# Shaping a minibinder for glycine cleavage system H protein

The binder covers a surface of glycine cleavage system H protein made of strands, loops and a stretch of helix, where hydrophobic side chains lie among acidic ones. It meets this surface with two helices and is 64 residues long, so higher residue numbers always belong to the target. All structures and binding outcomes here are computed rather than measured.

Target sequence: MASTLRIVSRALPRASGTLCRATSAAPVRVLGTPLSRRHLSGTAARFEIVKRYTEDHEWISYDTETGVGTIGITNYAQEKLGEVVFIELPEVDSTVEADDSIGAVESVKSASDIMSPVTGEVIEVNDALSEKPKLINEDPEGGDGWIVKINVAEEEVERLQEELMDEAAYERFTQE

Starting binder: DELEDLRERLLKRLDKLIEKFEERMERARSEEEMEKIIEKFMKRMREYRKAFERLEEMLRRERQ

This is the structural model for those sequences.
Amino acid sequence: MASTLRIVSRALPRASGTLCRATSAAPVRVLGTPLSRRHLSGTAARFEIVKRYTEDHEWISYDTETGVGTIGITNYAQEKLGEVVFIELPEVDSTVEADDSIGAVESVKSASDIMSPVTGEVIEVNDALSEKPKLINEDPEGGDGWIVKINVAEEEVERLQEELMDEAAYERFTQE
Amino acid sequence: DELEDLRERLLKRLDKLIEKFEERMERARSEEEMEKIIEKFMKRMREYRKAFERLEEMLRRERQ
Repeated sequence: MASTLRIVSRALPRASGTLCRATSAAPVRVLGTPLSRRHLSGTAARFEIVKRYTEDHEWISYDTETGVGTIGITNYAQEKLGEVVFIELPEVDSTVEADDSIGAVESVKSASDIMSPVTGEVIEVNDALSEKPKLINEDPEGGDGWIVKINVAEEEVERLQEELMDEAAYERFTQE
Repeated sequence: DELEDLRERLLKRLDKLIEKFEERMERARSEEEMEKIIEKFMKRMREYRKAFERLEEMLRRERQ
């Protein structure tokens, strides 16, 4: 009886709890700023940018907080097109459906239609592209070369997150 | 040669734009709808004009 009592008090597997704590204290410096500090993980997960890609070489950057998706073409696509001379932009306030053509890019070498990755309502277009189409070549995936912003239809959000390619999948796709 | 191909592609797009404009005007059911179709068409025509101007400048430079 006495040995059993001592074993119980000593055998408390605090090491597993301690190990978990030590692991979380590890300097995951990648999290070292806002996420870990505020960190109710649910809050952090709700404010997220989700970037996805299509087989037609479009990207979409979806802001889960606002429901707005920003769309453009990939660096791979602009390299294949060459110097862009003209881009046809969609109409603001129009509704577009997934896989419908929302615009077109004309370059010296070739042309390509831009397909919408998602269904939604067009809320903004990058009017700077009408004046300087080469922004698509110079900053295709950044703040100057984006093409359209769409208010993504609520029913599309799950498909966007689960069915469109992430960056790793897209890189594999372009290598084939 | 590539610039001439680009000119032809732009002209074909413009023809398609005109065809779609005519089709939308035939389907329009109100004066308000027609005015919106015309406004959008005129905006796109200005975009094409700018594109042809860029093309002509590129052609002019190539002749240098």

Each candidate is compared with the template, the best design up to that point.

## E47G and R54K

On binder helix 2, E47 grazes target F86 and S130, while R54 hydrogen-bonds to the V85 backbone and rests against V85 and P133. Would E47G with R54K make binding worse or better?

Far worse, by prediction, so the template stays. No reliable bound arrangement emerges. Glycine may destabilize the helix, or lysine may miss arginine's contacts, but the effects cannot be separated.

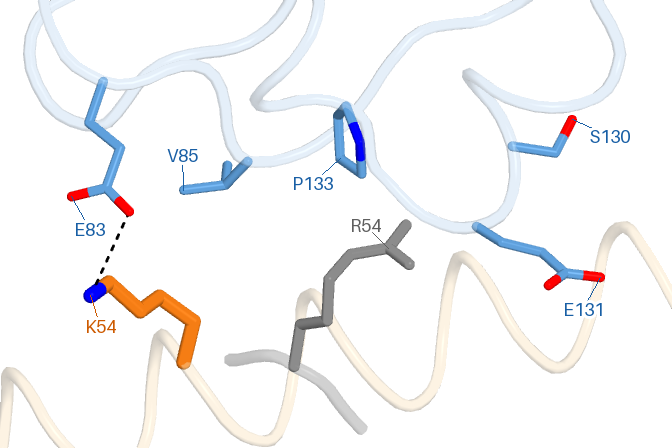
R54K near target V85 and P133, with the old side chain gray, the new one orange and target residues blue. In every panel, a dashed line is a polar contact in that particular model; only those that persist from model to model count as bonds in the text.

## K40Y

Binder K40, on helix 2, forms a salt bridge with target E91. Is binding worse or better with K40Y?

Predicted binding is better, and this candidate becomes the template. Tyrosine lies against E91, suggesting that a broad ring serves this spot better than a flexible charge.

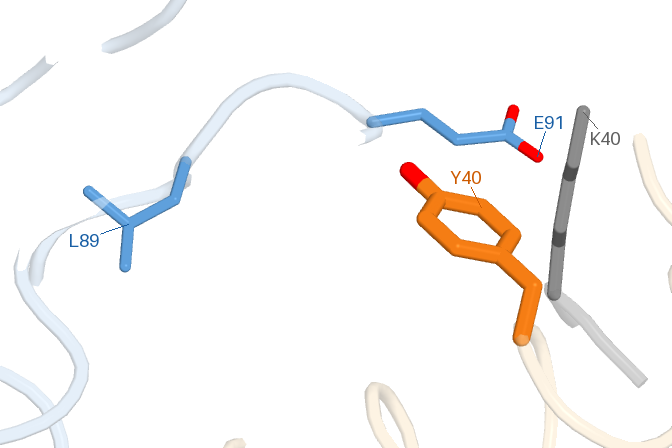
K40Y beside target L89 and E91.

## K50A

Binder K50, on helix 2, touches target E131 and pairs with its charge. Is K50A predicted to give the better binder?

No, a comparable one, and the template stands. Alanine loses E131, while binder M58 gains contact with target E83 and V108. The salt bridge may be worth little, or those gains may offset it.

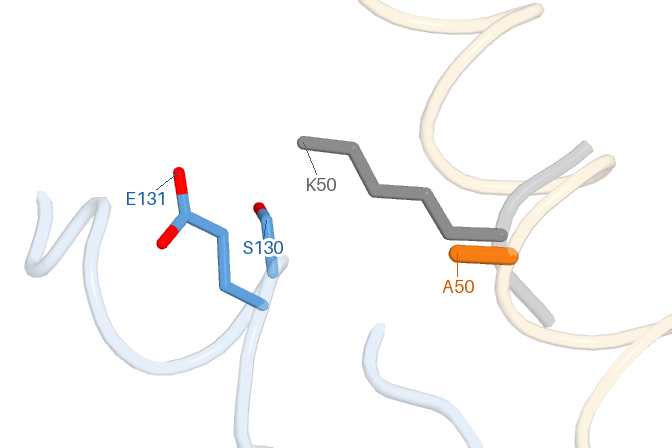
K50A beside target S130 and E131.

## M34R and Y48F

On helix 2, M34 makes no lasting target contact, and Y48 leans on target F86. Do M34R and Y48F make the binder less sticky?

No, it is predicted to be stickier, and both replacements are kept. R34 stays off the target and F48 still meets F86. Binder R13 gains contact with F86, and M58 with E83 and V108. Shedding the hydroxyl may suit this hydrophobic spot, though neither replacement is tested alone.

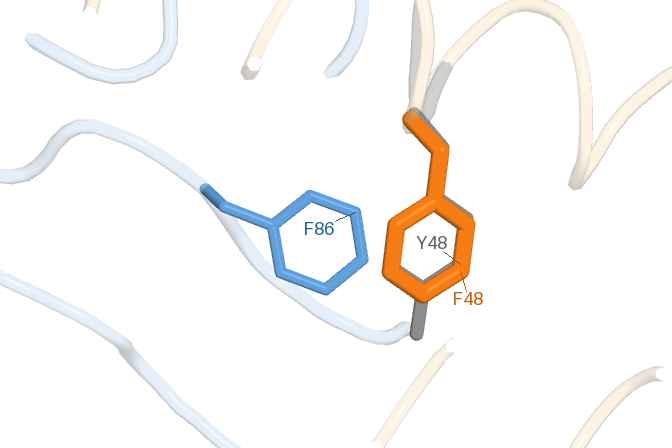
Y48F beside target F86, with the old binder laid onto the new pose.

## R44Q and K50V

On helix 2, R44 hydrogen-bonds to the target's L89 backbone, and K50 pairs with E131. What happens to binding with R44Q and K50V?

Predicted binding increases, and both enter the template. Q44 only brushes F86, E88 and L89, while V50 sits against E131. Binder Y40 takes over the bond to L89, E47 settles against F86, and R54 trades its V85 backbone bond for a salt bridge with E83. Binder L3 and L6 lose V108 and S107, respectively. The gain may come from this broader resettling, with neither replacement singled out.

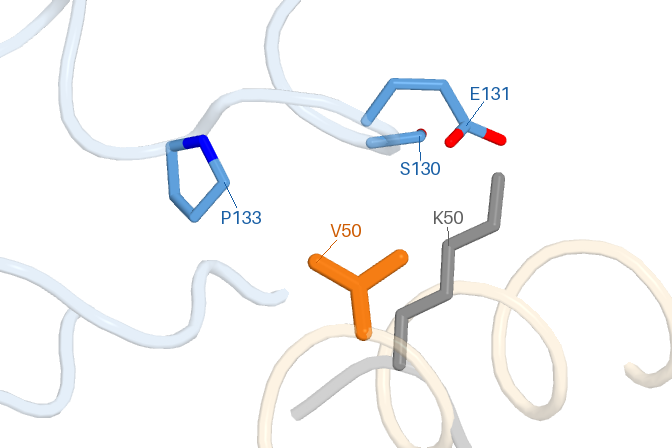
K50V near target S130, E131 and P133.

## R54F

Binder R54 now pairs with target E83. Would R54F weaken or strengthen binding?

It is predicted to weaken it, so arginine stays. Phenylalanine reaches V85 and V108 but cannot form the salt bridge. Binder L10, V50 and M58 also lose E106, E131 and V108, respectively. The new packing apparently cannot repay these losses.

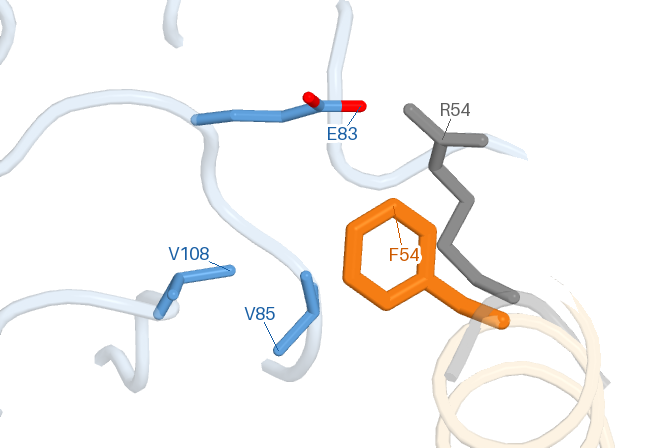
R54F near target E83, V85 and V108.

## L6F

Binder L6, on helix 1, nestles against target V85 and V108. Is binding worse or better with L6F?

Neither: predicted binding is about the same, and leucine stays. The ring keeps both partners and adds S107. Other contacts appear, including a bond from binder R9 to the V108 backbone, but L10 loses E106. The extra bulk seems to fit without net benefit.

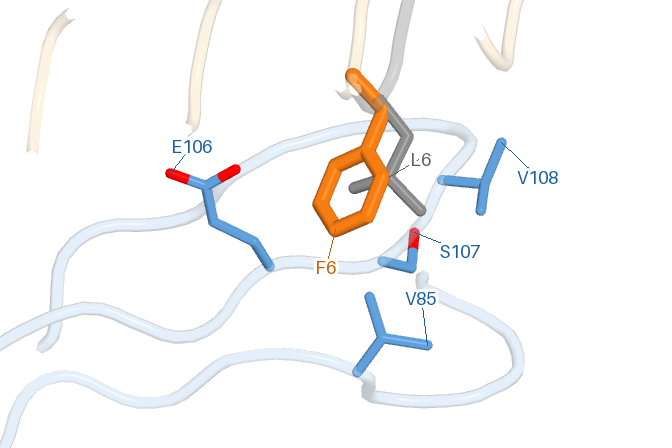
L6F near target V85, S107 and V108.

## E47A

Binder E47, on helix 2, lies against target F86 and S130 and hydrogen-bonds to the latter. Is the E47A candidate predicted to bind better?

Yes, and it becomes the template. Alanine touches both residues without the hydrogen bond, and binder K43 gains contact with D127. Removing a negative charge beside an aromatic ring, on an already acidic surface, probably outweighs the lost bond.

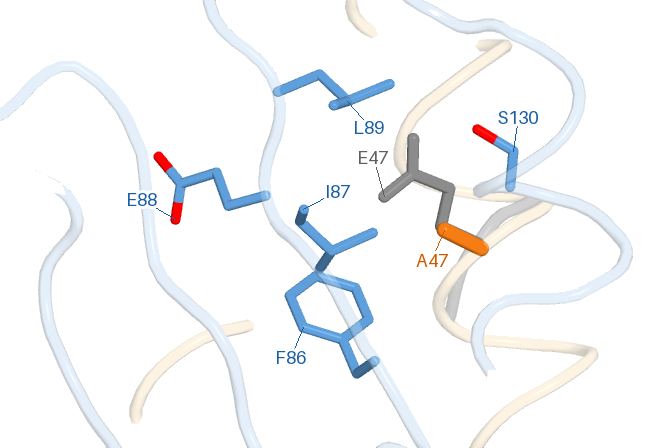
E47A near target F86, E88 and S130.

## M58L

Binder M58, late in helix 2, touches target V108. Does M58L make the binder less sticky?

No, it is modelled as about equally sticky, and methionine stays. Leucine only skims E83 and V108, while binder E2 picks up K109. Close packing at position 58 may contribute little.

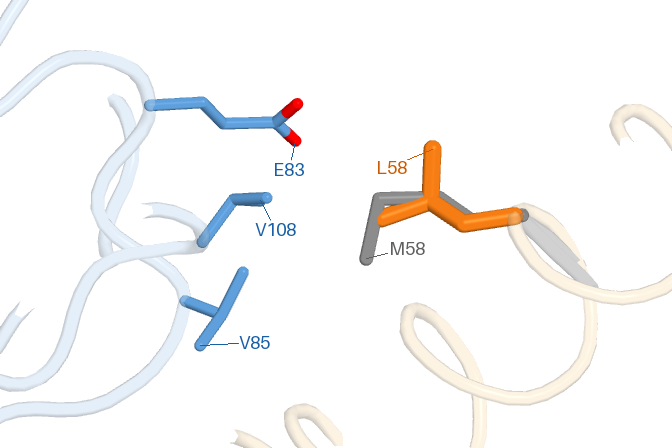
M58L near target E83, V85 and V108.

## K36R

Binder K36, on helix 2, forms a salt bridge with target D93. What happens to binding with K36R?

Predicted binding stays put, as does the template. Arginine finds no stable partner, which suggests that this outlying salt bridge is dispensable.

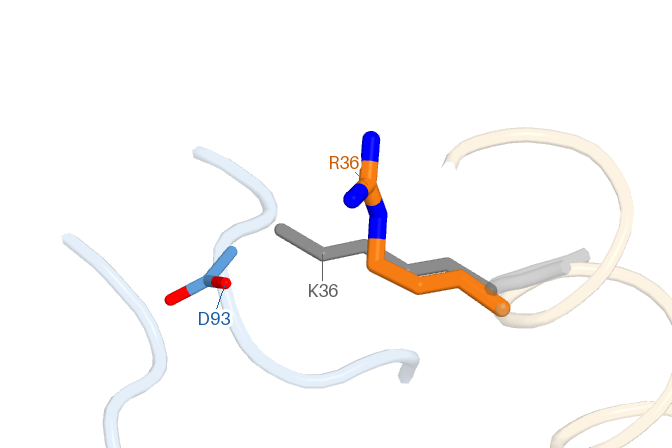
K36R near target D93.

## R9I and K36I

On helix 1, R9 lies against target E106 and S110, pairs with E106's charge and hydrogen-bonds to the S107 and S110 backbones. Binder K36 pairs with D93. Would R9I with K36I make binding worse or better?

Worse, in the prediction, and neither is kept. I9 merely grazes E106 and I36 grazes E91, although binder L3 regains V108. Losing R9's polar network is the likelier cause, since K36R gives up the D93 bridge without evident cost.

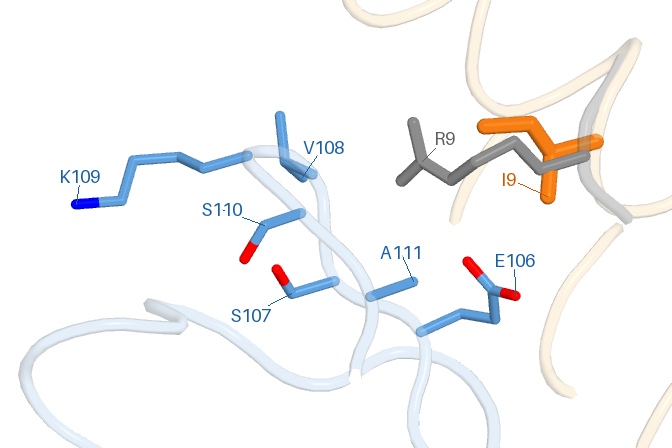
R9I near target E106, S107 and S110.

## R9L and R46K

Binder R9 holds target E106 and the adjoining backbone, while R46, on helix 2, pairs with E131. Is binding worse or better with R9L and R46K?

Computed binding is worse, and the template stands. K46 preserves the salt bridge, but L9 hardly reaches E106. Binder L3 and L6 gain V108 and S107, respectively. Although again not isolated, position 9 is the suspect, because leucine cannot supply arginine's charge or hydrogen bonds.

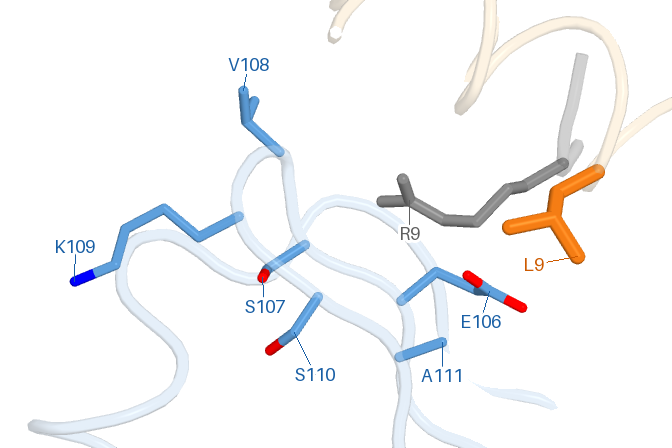
R9L near target E106, S107 and S110.

## K36R and R63Q

Binder K36 pairs with target D93, while R63, at the end of helix 2, has no regular target partner. Are K36R and R63Q predicted to improve the binder?

No, it is predicted to be comparable, and neither is adopted. Neither new side chain holds on to the target, consistent with both positions being peripheral.

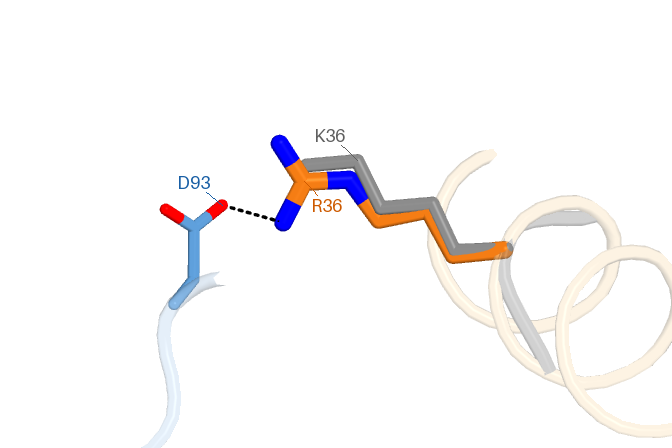
K36R near target D93, with the old binder laid onto the new pose.

## E31R and K36R

Binder E31, early in helix 2, has no persistent target contact, while K36 reaches D93. Do E31R and K36R make the binder less sticky?

No, expected stickiness is about equal, and the template is retained. R31 finds no partner and R36 only brushes E91. Positive charge away from the interface seems to add little.

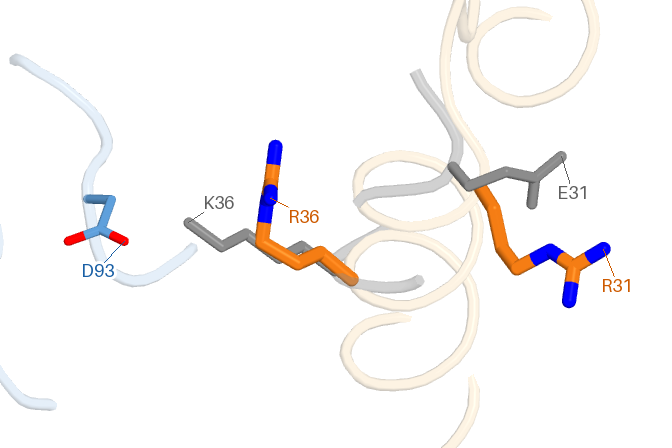
K36R and E31R, with target D93.

## L6Y

Binder L6 rests against target V85 and V108. What happens to binding with L6Y?

Predicted binding drops sharply, so leucine stays. Tyrosine touches V85, S107 and V108, as phenylalanine does, with several of the same shifts elsewhere. Here, however, binder R9 loses its S110 backbone bond, while Q44 gains one to L89. Since phenylalanine is tolerated, the hydroxyl may be poorly accommodated, though the contacts do not fully explain so large a drop.

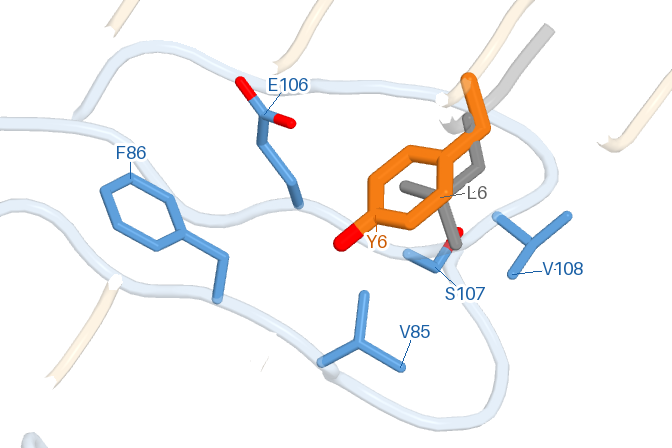
L6Y near target V85, S107 and V108.

## L59V

Binder L59, late in helix 2, makes no sustained target contact. Would L59V make binding worse or better?

Neither, by prediction, and it is not kept. Valine also stays off the interface, which probably explains the result.

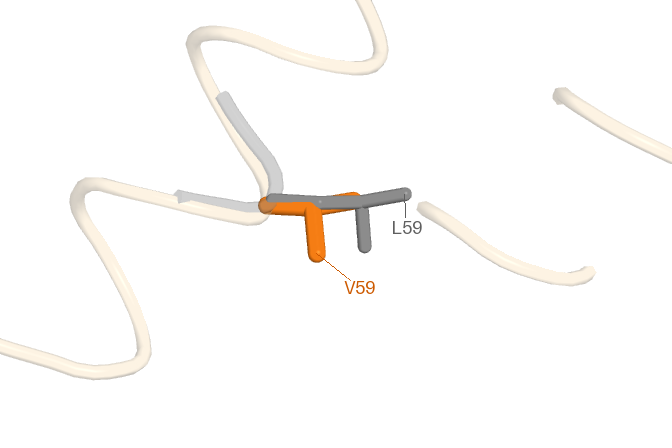
L59V, with no target residue close enough to draw.

## What this target wants from a binder

The best design carries M34R, K40Y, R44Q, E47A, Y48F and K50V. It is predicted to bind far better than the start, with a confidently modelled interface.

Final binder: DELEDLRERLLKRLDKLIEKFEERMERARSEEEREKIIEYFMKQMRAFRVAFERLEEMLRRERQ

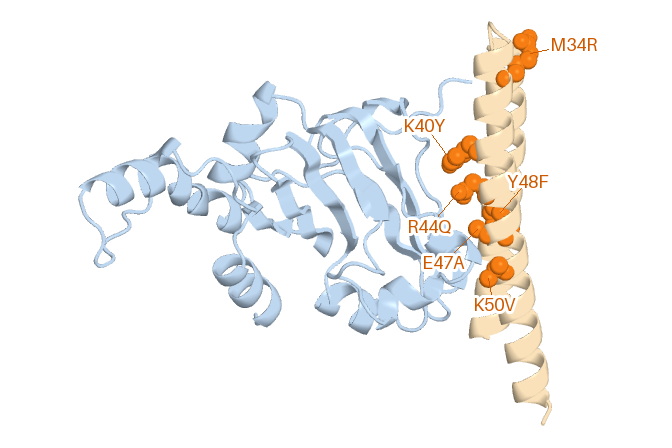
The final complex, with the target pale blue, the binder pale orange and side chains that differ from the start as orange spheres.

The predictions favor a nonpolar center, with binder L10, A47, F48 and A51 around target F86, and L6 against V85 and V108. At position 47 they prefer small, neutral alanine to glutamate, and at position 40 tyrosine to lysine. Q44 and V50 are supported only as a pair, as are R34 and F48.

Around that center, they favor well-placed arginines: R9 at target E106 and the neighboring backbone, and R54 at E83. Binder R13 bridges E88 and E106, though it is never varied. The changes at positions 31, 58, 59 and 63, like K36R, bring no predicted gain. The predictions argue against tyrosine at 6, phenylalanine at 54, the E47G and R54K combination and, probably, aliphatic side chains at 9.